# Mutating a nanobody against a Pseudokineococcus protein

The target is a pyridoxamine 5'-phosphate oxidase N-terminal domain-containing protein from Pseudokineococcus.

Target sequence: MDAAARDRLLADLGGETYVSLVTYRRDGTPRPTPVWLVRDGDALLVTTGAASAKVRRARREPTGTVTPCDARGRTRDGAPTTPVSVEVLDDDAARSRVDELLRRKHPVAFRLIGLAHAAARLRRRGADEGQVVLRLRPRGS

Starting nanobody, numbered sequentially along the chain: QLQLVESGGGLVQAGGSMRLSCAASRNSNIIWMGWHRQAPGKQRELVAKIMVDYTNYADSVKGRFTISRDNTKNTVYLQMNSLKVEDTAVYYCAAWLAGSTELYWGQGTQVTVSS

The predicted pose of the binder on its target:
Amino acid sequence: MDAAARDRLLADLGGETYVSLVTYRRDGTPRPTPVWLVRDGDALLVTTGAASAKVRRARREPTGTVTPCDARGRTRDGAPTTPVSVEVLDDDAARSRVDELLRRKHPVAFRLIGLAHAAARLRRRGADEGQVVLRLRPRGS
Amino acid sequence: QLQLVESGGGLVQAGGSMRLSCAASRNSNIIWMGWHRQAPGKQRELVAKIMVDYTNYADSVKGRFTISRDNTKNTVYLQMNSLKVEDTAVYYCAAWLAGSTELYWGQGTQVTVSS
């Protein structure tokens, strides 16, 4: 894949609100989950719960796919599927970078989700589950 | 409907080699192809899979088995060297197509390693 094609792919994916991120069980079974993403240079960034199954799968096998989808993870027929490498980042700089980029990409939705998380903490008390960043890079053609 | 056609199984002495082939009836939307195996009394397990620039192997076969792909023929190969009796199993070609929630499977081919 040449550099211009790679850049267009990242621009197209970065313009999506949700993608279905597939990671694999040990037996190769695909497990799709809908995620928000944002483009950062040559990569796409996703924030997700550190204890989630997708993170455990990505730590074991750092590859997957992304496909544009709706909020429930449904993809349309013919939607393009992009193979990606998946790197798990668990540092505050990575989390802050994603928050900054998501705030600019979805300013209203980002605020609403932040309010929902604050409300959930007030109800449950101490349910602060850590977040990690998944850094996705398109694989070759 | 994707079809996977396996070939190359049979009987081989321990320490020997064998090559399995799997041809796919079409090339569109295949994300990865690979091999699983099921030994008597055991669950089916992933042996190897290959996608564009990524391969993945079960720990038990690393260094002995090599998966490769001929993109012009939509065919994957499993080269099995230094075979052991515990490699005896039915080997299934598998593929995952974009948009599917399930894997596609071949009919399976028996590999028997005798001591």

All structures and binding effects here are computed, not measured.

## CDR1 and the neighbouring loops

Q: Binder Ile31 rests against target Thr81, and binder Thr101 grazes target Pro30. What do Ile31 to His and Thr101 to Val do?

A: Predicted binding is greatly reduced, so the starting design remains the current lead. No reliable bound arrangement emerges to explain why.

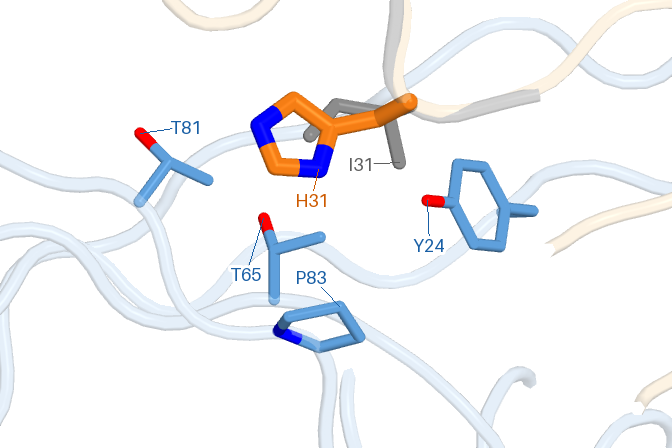
Ile31 to His near target Thr65 and Thr81, with the old side chain gray, the new one orange and target residues blue. The close-ups each come from a single predicted structure, whose polar contacts are dashed; a bond that most other predictions lack is treated as absent in the text.

Q: Binder Trp32 lies against target Tyr24 and Gly28. What about Trp32 to Ile with Thr101 to Trp?

A: The pair is predicted to impair binding severely. The mutant's placement is uncertain, and neither mutation can be singled out.

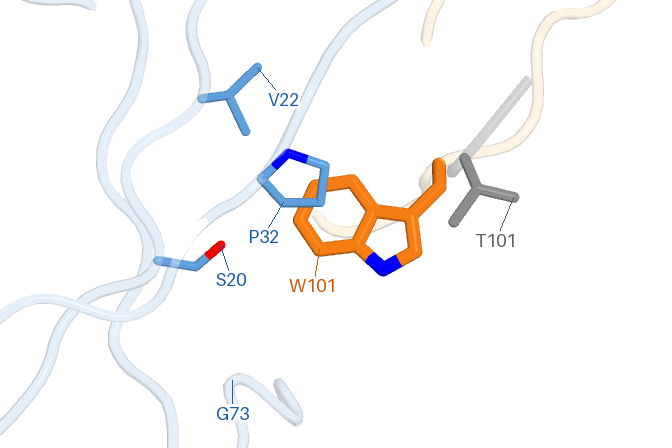
Thr101 to Trp near target Ser20, Val22 and Pro32.

Q: Binder Asn56 just reaches target Glu61. How does Asn56 to Arg fare with Thr101 to Tyr?

A: This mutant is predicted to bind much more weakly. Tyr101 only brushes target Pro30. Arg56 forms a salt bridge with target Glu61 and a hydrogen bond to the target Arg60 backbone, but approaches that arginine's positive charge. Binder Tyr54 also loses its hydrogen bond to Glu61, and these costs may outweigh the gains.

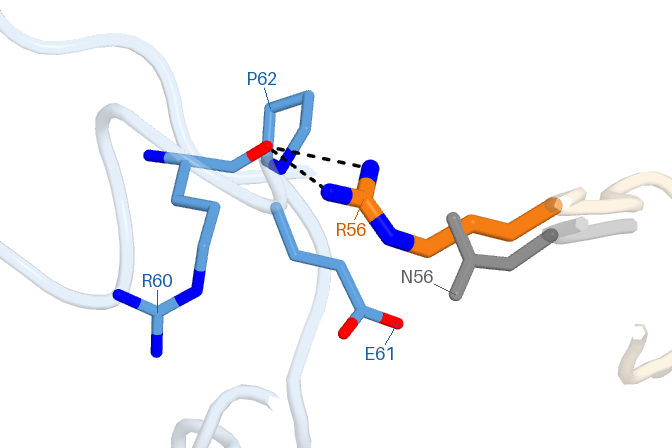
Asn56 to Arg beside target Arg60 and Glu61.

Q: Binder Tyr54 contacts target Glu61, Thr63 and Arg139. What follows from Tyr54 to Asn plus Trp32 to Thr?

A: Together they are predicted to diminish binding sharply, leaving no dependable pose. Removing so much aromatic surface is a plausible cause.

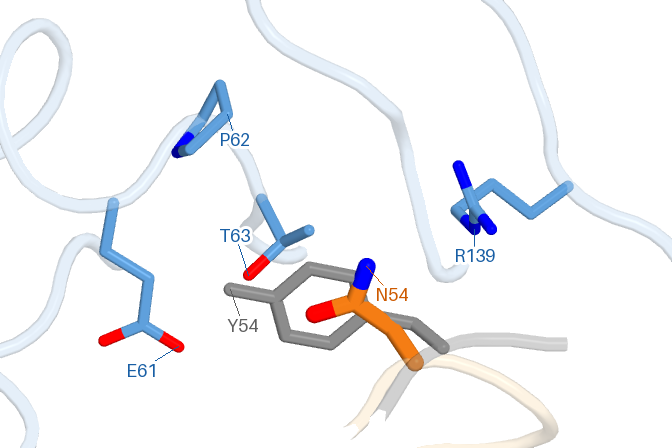
Tyr54 to Asn near target Glu61, Thr63 and Arg139.

Q: What if Trp32 to Met, beside target Tyr24 and Gly28, accompanies Asn56 to Tyr, beside target Glu61?

A: Predicted binding is improved, and this mutant becomes the current lead. Met32 keeps the Tyr24 contact, while Tyr56 only skims Glu61. Binder Val52 gains contact with target Pro83 and Arg139, and binder Trp96 leaves target Val22 and hydrogen-bonds to the Gly28 backbone. Flexible methionine may let the loops settle, though either mutation could be responsible.

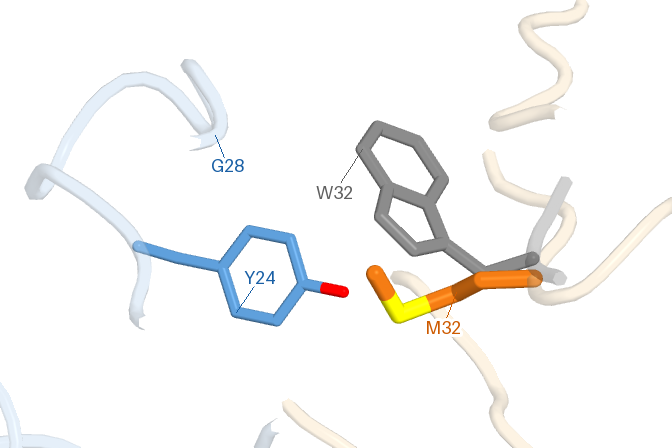
Trp32 to Met beside target Tyr24 and Gly28.

## CDR3 and CDR2

Q: Binder Leu103 lightly touches target Gly28 and Pro30. What does Leu103 to Ile do?

A: It is predicted to boost binding and joins Met32 and Tyr56 in the current lead. Ile103 sits against Gly28. Branching nearer the backbone probably fits the surface that glycine leaves open.

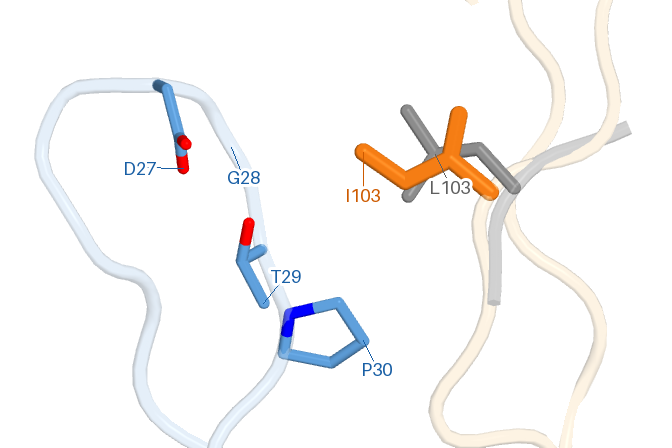
Leu103 to Ile near target Gly28 and Pro30.

Q: Binder Tyr54 hydrogen-bonds to target Glu61, and binder Thr101 now meets target Pro32. How do Tyr54 to Phe and Thr101 to Trp fare?

A: They are predicted to impair binding greatly. Phe54 touches target Ser85 and Arg139, and Trp101 reaches target Ser20, Val22 and Thr67. The nanobody shifts, separating its framework His36 and Leu46 from target Asp27. The missing hydroxyl, the added bulk or both could be responsible.

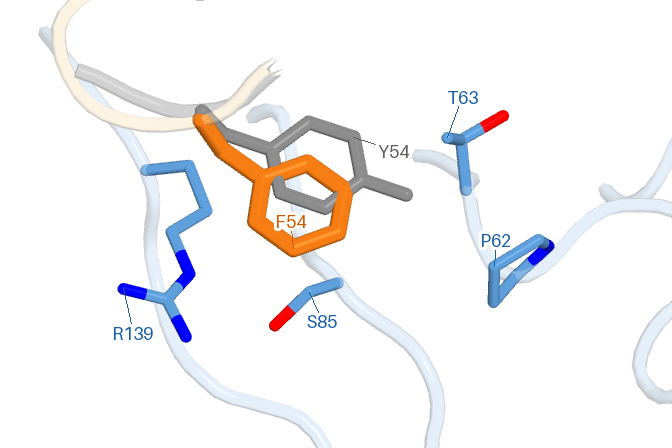
Tyr54 to Phe near target Ser85 and Arg139, with the old binder laid onto the new pose.

Q: Binder Asp53 forms a salt bridge with target Arg139, and binder Ala98 touches target Thr81. What about Asp53 to Ala with Ala98 to Leu?

A: Predicted binding is far weaker, with no trustworthy pose. Alanine cannot keep the charge pairing, and leucine may crowd Thr81.

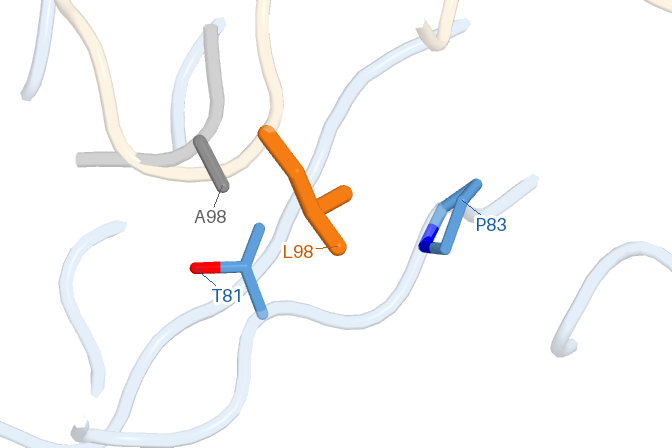
Ala98 to Leu near target Thr81 and Pro83.

Q: Binder Lys49 pairs with the negative charge of target Glu61. What happens with Lys49 to Ser?

A: This mutation alone is predicted to diminish binding severely. No convincing complex emerges, which suggests that the interface depends on a salt bridge that short, neutral serine cannot make.

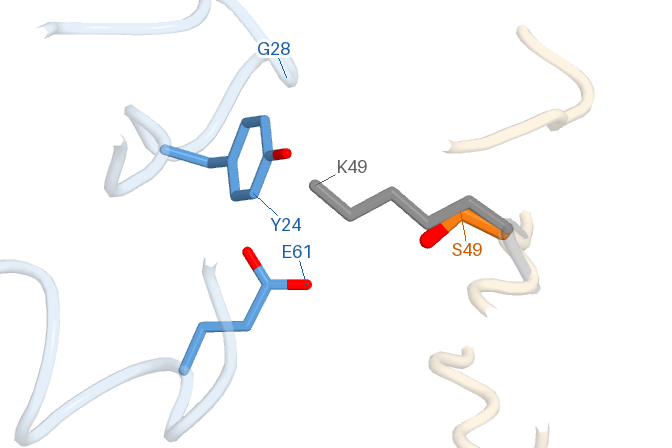
Lys49 to Ser near target Glu61, with the mutant laid onto the earlier pose.

Q: Binder Trp96 lies across target Tyr24, Gly28 and Pro30, hydrogen-bonding to the Gly28 backbone. What does Trp96 to Met do?

A: The mutant is predicted to bind far more weakly. Met96 touches target Tyr24 and Thr65, but the nanobody moves and its His36 and Leu46 release target Asp27. The broad ring and its hydrogen bond probably help set the orientation.

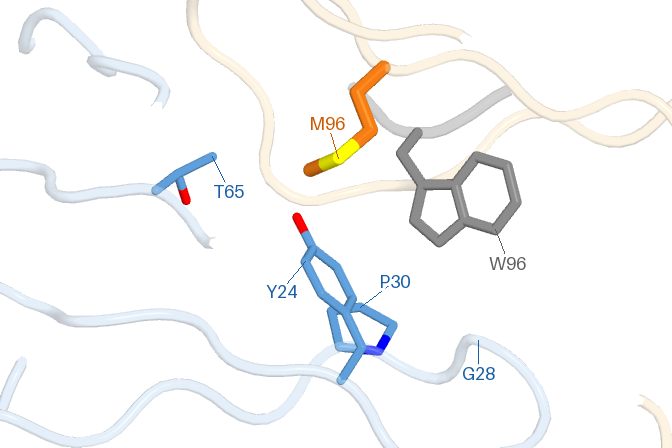
Trp96 to Met among target Tyr24, Gly28, Pro30 and Thr65.

Q: And Asp53 to Gln, at the bridge to target Arg139, combined with Trp96 to Ala, over target Tyr24?

A: Predicted binding is heavily reduced, and the pose is unresolved. Losing the charge, the ring or both could account for it.

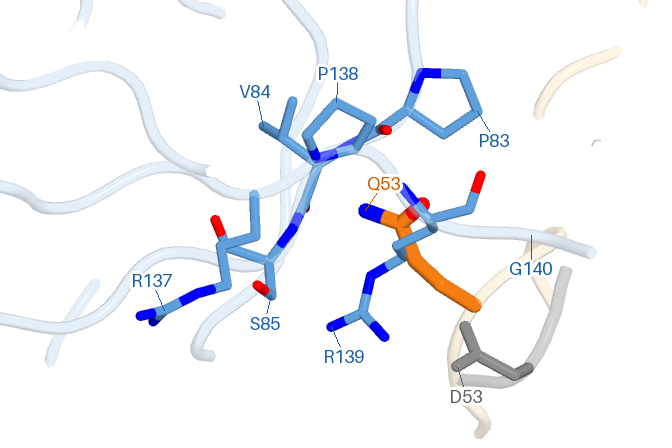
Asp53 to Gln near target Arg139, with the mutant laid onto the earlier pose.

Q: Binder Met51 contacts target Tyr24 and Pro83, while binder Ile103 meets target Gly28. What comes of Met51 to Trp with Ile103 to Leu?

A: The combination is predicted to impair binding greatly. Trp51 trades Tyr24 for target Thr63 and Arg139, Leu103 leans on target Pro30, and binder Tyr54 loses its hydrogen bond to target Glu61. The larger ring may disturb CDR2, while leucine undoes an earlier gain.

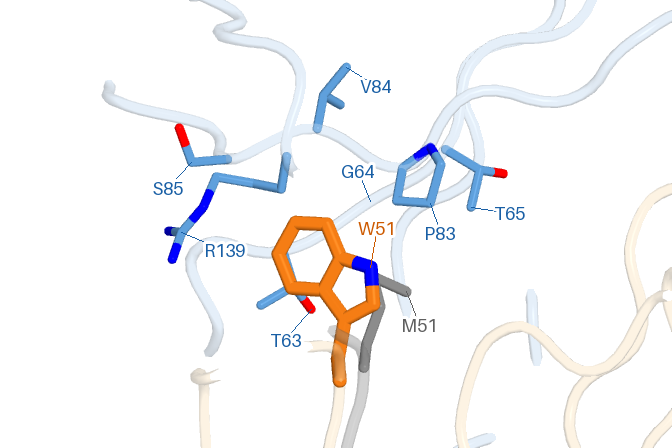
Met51 to Trp near target Thr63, Pro83 and Arg139.

Q: Binder Tyr54 spans target Glu61, Thr63 and Arg139. What does Tyr54 to Thr do alone?

A: It is predicted to diminish binding. Thr54 touches and hydrogen-bonds to Arg139 but misses Glu61 and Thr63. The new bond may partly compensate for the shorter reach.

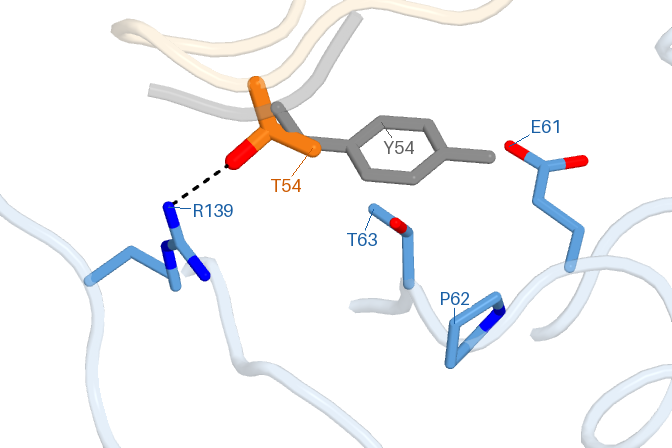
Tyr54 to Thr near target Glu61, Thr63 and Arg139.

Q: Binder Trp96 and Ile103 both contact target Gly28. How do Trp96 to Phe and Ile103 to Met fare?

A: Predicted binding is sharply reduced, and the mutant cannot be placed reliably. Phenylalanine lacks tryptophan's hydrogen-bond donor, which may matter, but Met103 could also contribute.

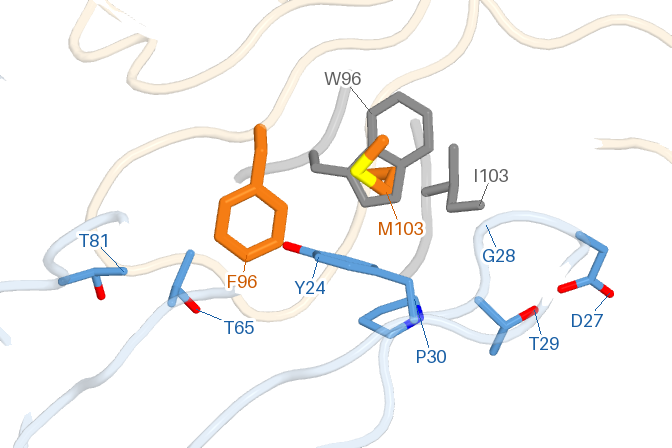
Trp96 to Phe and Ile103 to Met near target Tyr24, Gly28 and Pro30.

Q: What about Met51 to Tyr, against target Tyr24 and Pro83, with Tyr56 to Arg, at the edge of target Glu61?

A: This mutant is predicted to bind much more weakly. Tyr51 keeps Pro83 but loses Tyr24. Arg56 forms a salt bridge with Glu61 close to positive target Arg26 and Arg60, and binder Tyr54 again loses its hydrogen bond. Repulsion and poorer packing may both contribute.

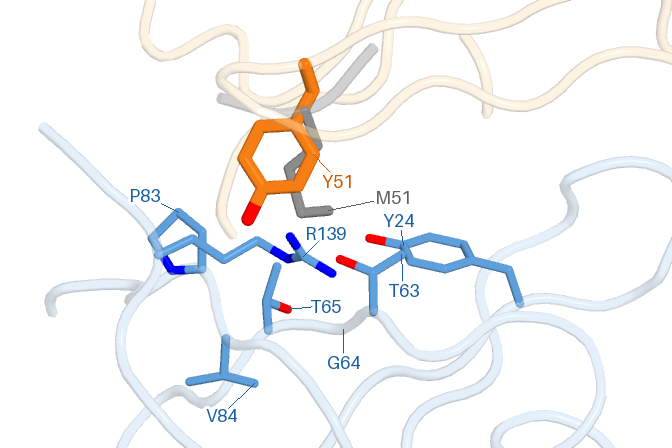
Met51 to Tyr near target Tyr24 and Pro83.

## CDR3 around target Pro30

Q: What if Trp96 to Phe is paired with Ile103 to Leu, again changing both contacts with target Gly28?

A: The pair is predicted to diminish binding greatly, with no credible pose. Earlier leads hold a pose with Leu103, so suspicion falls mainly on Phe96, although it is never tested alone.

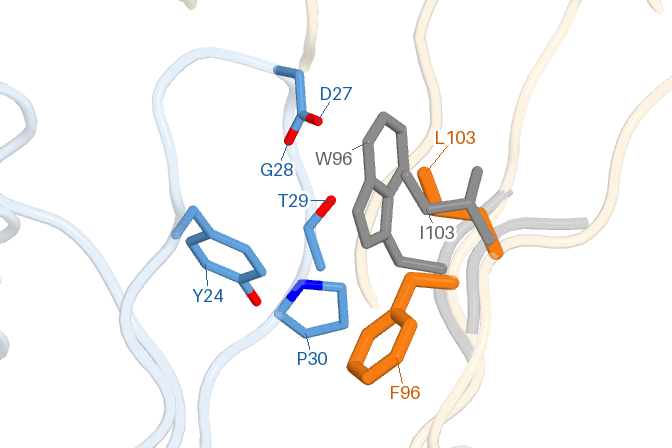
Trp96 to Phe and Ile103 to Leu near target Gly28 and Pro30, with the mutant laid onto the earlier pose.

Q: What does Trp96 to Asp do where the ring covers target Tyr24, Gly28 and Pro30?

A: Predicted binding is severely reduced. Asp96 hydrogen-bonds to Tyr24, but the pose shifts and binder His36 and Leu46 leave target Asp27. A small charged group seems a poor substitute on this largely nonpolar patch.

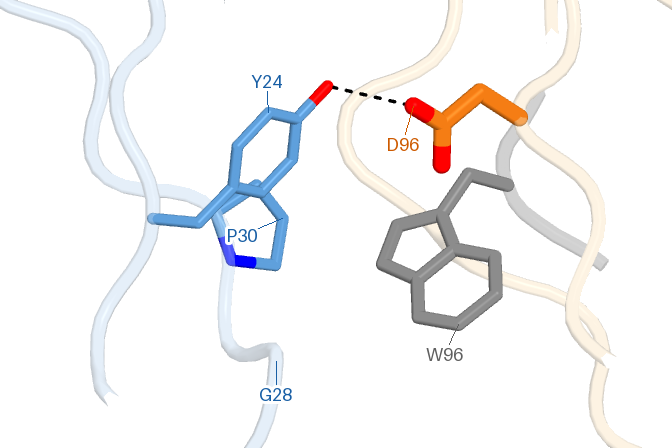
Trp96 to Asp beside target Tyr24, Gly28 and Pro30.

Q: Binder Ser100 grazes target Pro30, and binder Thr101 rests on target Pro32. What about Ser100 to Lys with Thr101 to Ile?

A: Predicted binding is essentially unchanged, and the current lead stays. Lys100 makes no lasting target contact, while Ile101 keeps Pro32, probably because it branches like threonine.

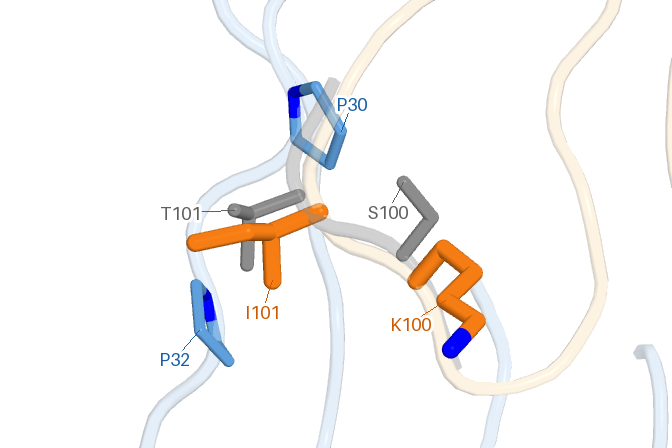
Ser100 to Lys and Thr101 to Ile near target Pro30 and Pro32.

## The whole interface

The best design carries Trp32 to Met, Asn56 to Tyr and Leu103 to Ile. It is predicted to bind far more tightly than the start, with a confidently modelled interface.

Final sequence: QLQLVESGGGLVQAGGSMRLSCAASRNSNIIMMGWHRQAPGKQRELVAKIMVDYTYYADSVKGRFTISRDNTKNTVYLQMNSLKVEDTAVYYCAAWLAGSTEIYWGQGTQVTVSS

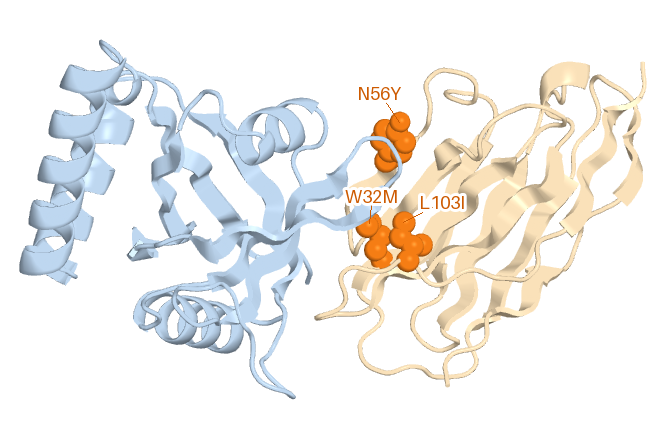
The final complex, with the target pale blue, the binder pale orange and the mutated side chains as orange spheres.

The predictions favor a binder that covers target Tyr24, Gly28 and Pro30 with Trp96, whose broad ring also donates a hydrogen bond. Ile103 adds a close fit at Gly28, Met32 and Met51 meet Tyr24, and framework His36 and Leu46 hold target Asp27.

In CDR2 they favor complementary charges: positive Lys49 for target Glu61 and, less certainly, negative Asp53 for target Arg139. Binder Tyr54 spans both target residues and hydrogen-bonds to Glu61.

They argue against replacing binder Trp96, Lys49 or Tyr54. Arginine at binder position 56 and aromatic rings at 51 or 101 also look unfavorable, though that evidence comes only from paired mutations. New contacts appear to offer little when they displace the existing hydrogen bonds or move the nanobody from its pose.